# Editing a minibinder against a newt zinc-binding domain

The target comes from a Pleurodeles waltl reverse transcriptase zinc-binding domain-containing protein: MYSLGLRKDAICVRCLAPEASFLHLAWECADVYAFWVAVFNTISEMVEIEIPATPRIALLGCVEDIRATHRRLVGILLLLAKRRVAMCGGGTRVLRHSEWLRDAAFCHDLPIVFWNLMPEGSRPKDIWTPLNNFLAAQDE

The starting 64-residue binder: RSLSDITNEEVDKILTLVHEEFGFDVSFFPNLRQTDDGKLVVVGVDADSLFDDDKPEYEIFLLN

In silico complex, binder last:
């Protein structure tokens, strides 16, 4: 277990805002918001659909309006980004887009094990194609 | 009411409620879902529910 350093109504250690809400700490703080914008831009490019950058999608997984073929990938990618925000807590650790992408690449390697454990035919095998194409393009 | 109508203030309220019930370990993992009869529910996310449509997410609490 790691300490998130999050406290309701405390001063935000990143931007010194007084009485910071959880929404401030997880979304509104300038560095956090910039990270989310970069995440949403990358996901939107990856799935070729503009996904609006909103707290309900990012923090509460409200992906019902996203095409069904992309919901699982988008949900996983947003969860990984949310995990990065939580790991930084209220501290001054830098939220790095490249570390989020590295998490996504590593998580892709793990689902082979999950797919083998799941009932035959119960999951889409190709949820990862948009991520794989994006990562391949980064290599030139 | 629709999930698309959830405001930023309501997101903050939900995060606060989850934190008060379960502590900081779960405050960033809840999802918001809508039941067939239109009620809003906060659910926990786990690997089974992410990868298997047949497995229910764990209900944390029901909103009106």

The binder's first helix lies against target F22, L23, P55, R56 and L60. Its first strand pairs with the backbone of target L60, and a later loop reaches target R72, I76 and L79. All structures and binding changes here come from a prediction model's assessment of each variant, not from measurement.

## 1. What does N31->Y do?

Binder N31, in the first strand, rests on target L60.

Prediction: binding is unchanged. The tyrosine meets target G61 instead, apparently an even trade. The starting design remains the current lead.

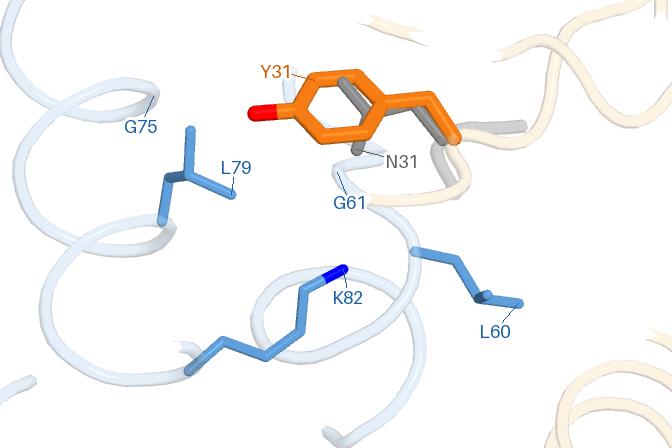
N31->Y near target L60 and G61, with the old side chain gray, the new one orange and target residues blue. Only one of the repeated predictions is pictured each time, with dashes for its possible hydrogen bonds; the text goes by what most predictions agree on, which may be fewer bonds.

## 2. What about S4->E, F24->L and D53->Q?

All three are binder loop positions. S4 grazes target R56, E64 and D65, F24 brushes target M1 and S3, and D53 forms a salt bridge with target R72.

Prediction: affinity stays about level, and the edits are dropped. E4 sits against the like-charged target D65, L24 has no lasting contact, and Q53 loses the bridge, all without evident net cost.

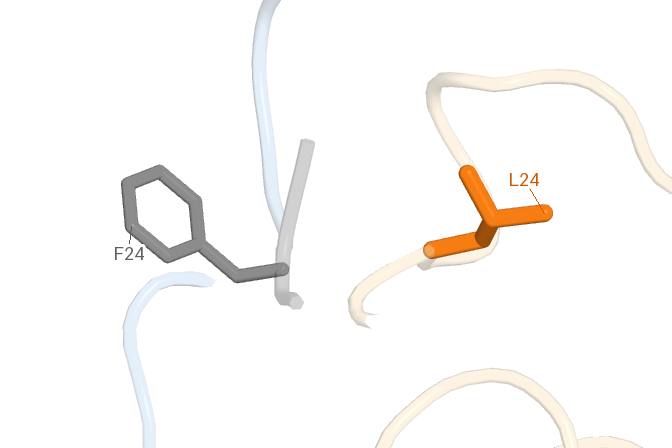
F24->L, with the old binder overlaid on the new pose and no target residue close enough to draw.

## 3. Does D25->E matter?

Binder D25 sits in a loop, with no stable target contact.

Prediction: binding is unchanged, so D25 stays. The longer acid finds no partner either, although binder N31 gains a hydrogen bond to target K82.

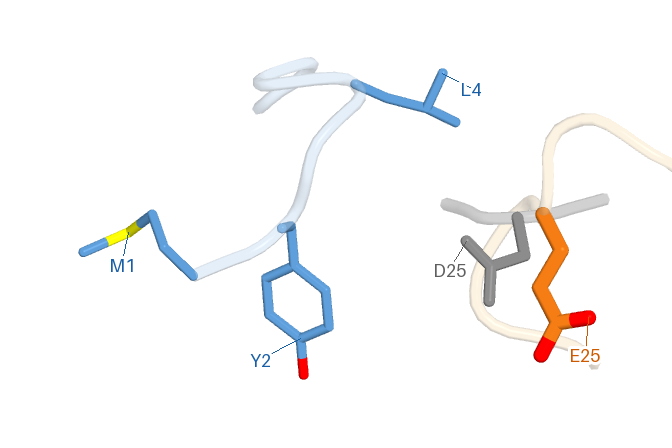
D25->E beside target M1, Y2 and L4.

## 4. How does S4->R fare?

Binder S4 only skims target R56, E64 and D65.

Prediction: binding is improved, making this the current lead. R4 forms a salt bridge with target D65, and the binder adds hydrogen bonds from L3 to target R56 and from N31 to target K82. A long, positive side chain probably helps secure the binder's N-terminal loop on this acidic patch.

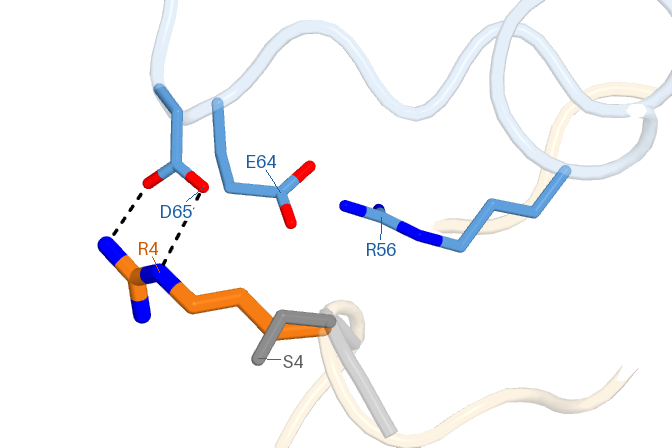
S4->R with target R56, E64 and D65.

## 5. What happens with L3->F?

Binder L3 lies against target E64 and makes a backbone hydrogen bond to target R56.

Prediction: the edit is expected to reduce affinity, and is discarded. F3 touches target C62 and E64 but loses the hydrogen bond, while binder V45 leaves target L79. The bulkier ring may shift the loop.

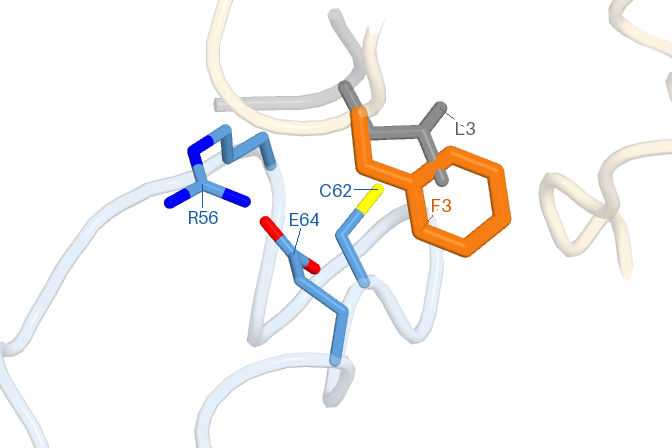
L3->F among target R56, C62 and E64.

## 6. What comes of F51->Y?

In the current lead, binder loop residue F51 contacts target C107 and P111.

Prediction: binding holds steady, and F51 stays. The tyrosine settles on target L110, seemingly swapping one hydrophobic contact for another.

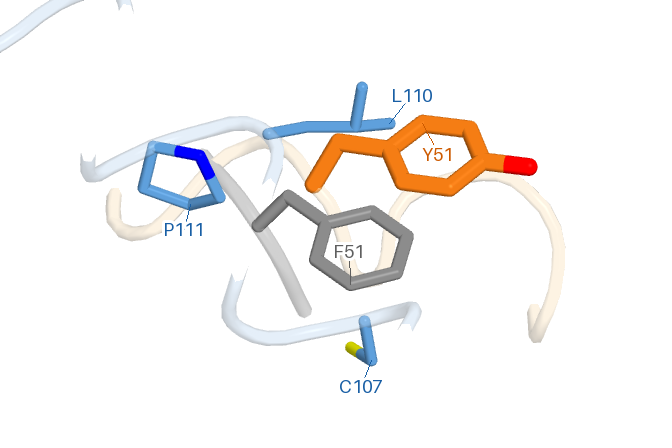
F51->Y near target C107, L110 and P111.

## 7. How do V11->L, H19->Y and V45->N combine?

In the binder's helix, V11 nestles among target P55, R56, L59 and L60, and H19 touches target F22. Binder V45, in the second strand, meets target L79.

Prediction: binding is sharply reduced, and the set is dropped. L11 trades target L59 for L23, Y19 keeps target F22, and N45 loses its partner. Binder L3, I6 and N8 also lose contacts with target R56 or P55. Crowding at position 11 or polarity at 45 could be responsible, but neither is isolated.

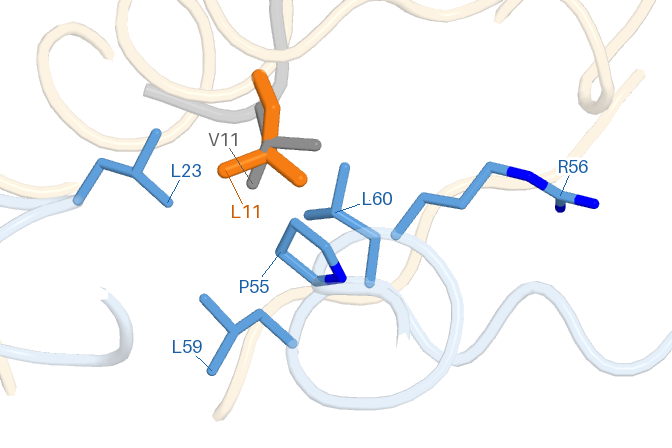
V11->L amid target L23, P55, R56, L59 and L60.

## 8. What does D53->Y change?

Binder D53 pairs its charge with target R72.

Prediction: affinity is essentially the same, so D53 remains. Y53 contacts target R72, P111 and W128, hydrogen bonding with R72 and W128. These gains may merely offset losing the salt bridge and binder F51's contact with target C107.

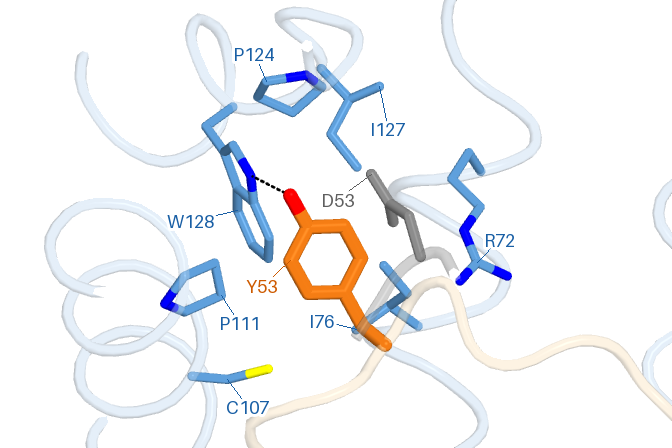
D53->Y near target R72, P111 and W128, with the old binder overlaid on the new pose.

## 9. What follows from T16->V and D25->V?

Binder T16, in the helix, leans on target F22, while binder D25 now lightly touches target Y2 and S3.

Prediction: the pair is expected to reduce affinity greatly, and is discarded. V16 still meets target F22, and V25 has no steady partner. Farther off, binder L3 and R4 lose contacts with target R56, E64 and D65. The local contacts don't explain this, and neither edit can be singled out.

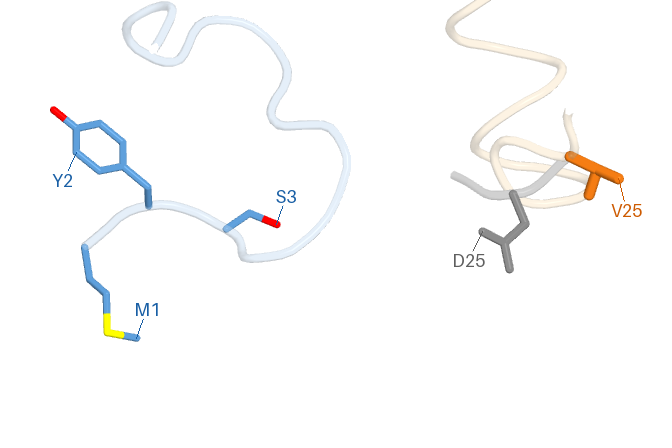
D25->V beside target M1, Y2 and S3.

## 10. Where does V11->A lead?

Binder V11 fills the space between target P55, R56, L59 and L60.

Prediction: binding is reduced, so V11 stays. Alanine hardly reaches target P55 and L60. Binder L15 picks up target L59 and L60, but binder D12 loses its hydrogen bond to target F22, and V45 its contact with target L79. A methyl group is probably too small for this largely hydrophobic spot.

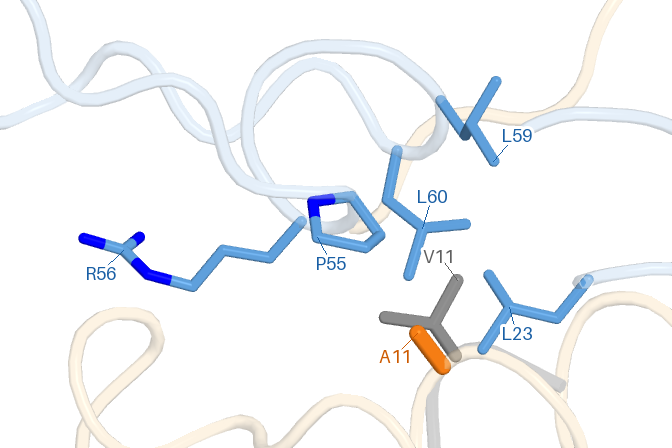
V11->A with target P55, R56, L59 and L60.

## 11. Do I14->V and D52->E make a difference?

Binder I14, in the helix, touches target L60, and binder loop residue D52 grazes target R72.

Prediction: binding is unchanged, and neither edit is kept. Both conservative replacements preserve the old contacts, which likely explains the result.

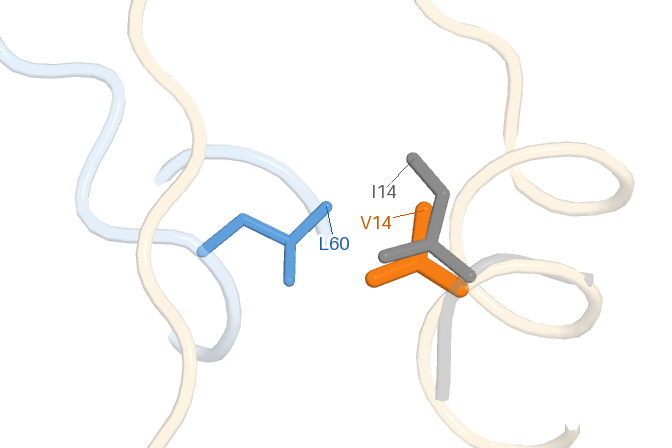
I14->V next to target L60.

## 12. What of I14->Y, F24->A and L50->Y?

Binder I14 meets target L60, and F24 brushes target A86. Binder L50, in a loop, rests on target I76 and L79 and makes a backbone hydrogen bond to target R72.

Prediction: affinity is comparable, so the current lead stands. Y14 keeps target L60, A24 gains a backbone hydrogen bond to target S3, and Y50 adds target G75 to its contacts. There seems to be room for rings at 14 and 50.

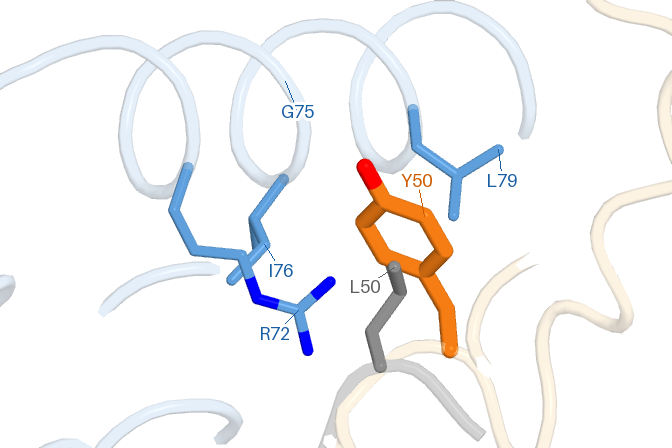
L50->Y with target R72, G75, I76 and L79.

## 13. How do N8->P and F28->Y play out?

Binder N8, at the start of the helix, touches target P55. Binder F28, in the first strand, lies on target A26 and A86.

Prediction: binding is unchanged, and the pair is set aside. P8 retains target P55, while Y28 makes no lasting contact, suggesting that the old ring's packing is dispensable.

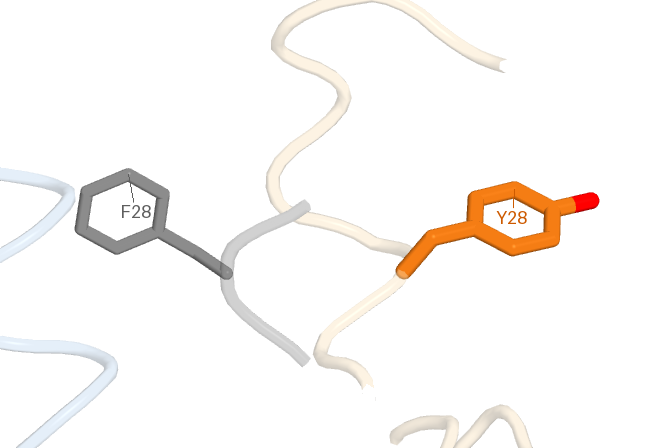
F28->Y, with the old binder overlaid on the new pose and no target residue within drawing range.

## 14. What is the effect of F29->Y?

Binder strand residue F29 sits against target L79 and R83.

Prediction: affinity shows no clear change, so F29 stays. The tyrosine moves to target K82. Binder F51 gains target I76 and W128 as binder L50 loses I76, perhaps balancing out.

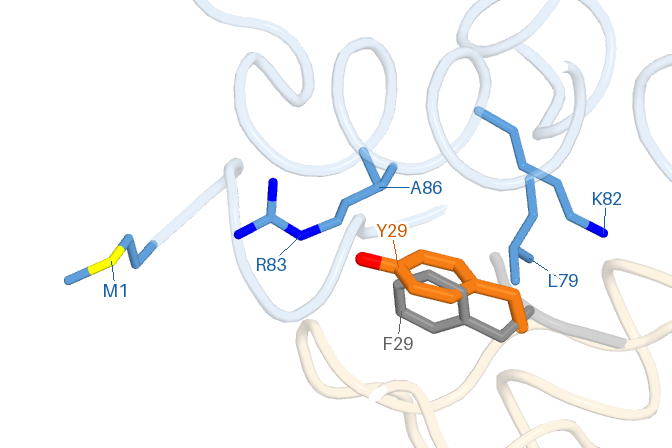
F29->Y near target L79, K82 and R83.

## 15. What do N8->P, F24->E and V26->F do together?

Binder N8 contacts target P55. In the binder's loop, F24 skims target A86 and V26 has no stable partner.

Prediction: the trio is expected to enhance affinity, and joins R4 in the current lead. P8 keeps target P55, E24 makes a backbone hydrogen bond to target S3, and F26 pairs backbones with target Y2. Engaging the target's N-terminus may be what helps. P8 and the S3 bond each appeared earlier without a net gain, which hints at F26, but no variant isolates it.

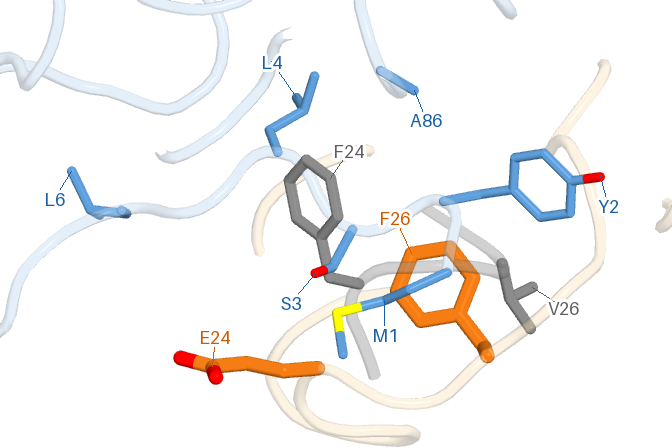
F24->E and V26->F beside target M1, Y2, S3 and L4.

## 16. What results from D12->E and F29->L?

Binder D12, in the helix, touches target L23 and hydrogen bonds to the backbone of target F22 and L23. Binder F29 now contacts target Y2, L79, K82 and R83.

Prediction: binding is improved, and both edits are kept. E12 preserves those bonds, packs against target S21 and F22, and forms a salt bridge with target K8. L29 keeps all its partners except target Y2. Binder F51 gains target F106, while D53 loses its bridge to target R72. Glutamate's extra reach is a plausible cause, though the two edits aren't separated.

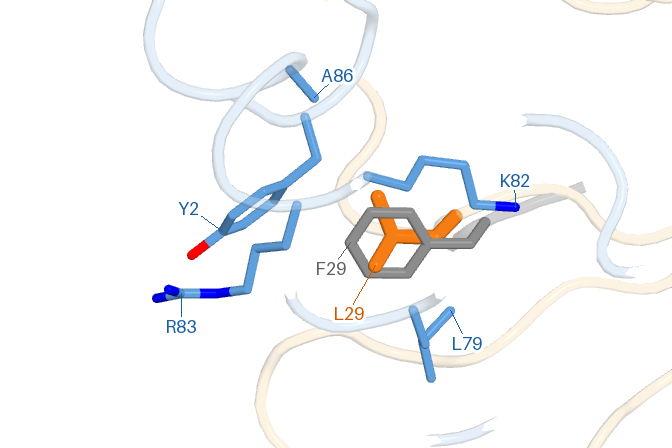
F29->L among target Y2, L79, K82 and R83.

## What this target wants

The best design carries S4->R, N8->P, D12->E, F24->E, V26->F and F29->L. Its interface is confidently modelled, and its predicted binding is greatly improved over the start.

Final sequence: RSLRDITPEEVEKILTLVHEEFGEDFSFLPNLRQTDDGKLVVVGVDADSLFDDDKPEYEIFLLN

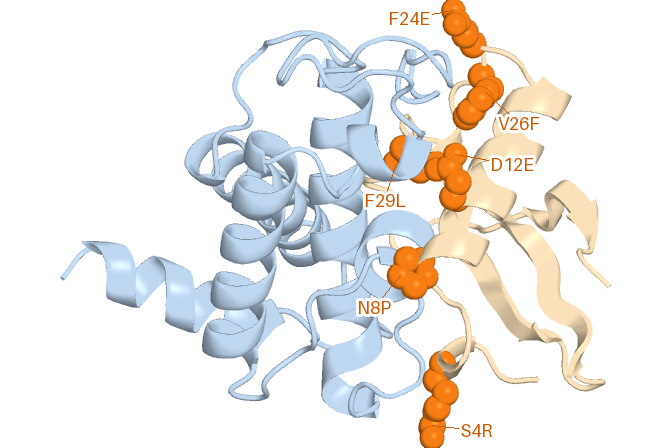
The final complex, with the target pale blue, the binder pale orange and the changed side chains as orange spheres.

The predictions favor a binder helix that covers target F22, P55 and L60, with valine at binder position 11 and a strand pairing binder L32 with target L60. They favor arginine at binder position 4, facing target D65, and leucine at 3.

With less certainty, because the edits came in groups, they favor binder E12 reaching target K8, a loop with E24 and F26 bonding through its backbone to target S3 and Y2, and leucine at 29 against target L79, K82 and R83. Binder positions 14, 31 and 50 to 53 appear more forgiving.

The predictions argue against phenylalanine at binder position 3 and alanine at 11, and strongly against two combinations: V11->L with H19->Y and V45->N, and T16->V with D25->V.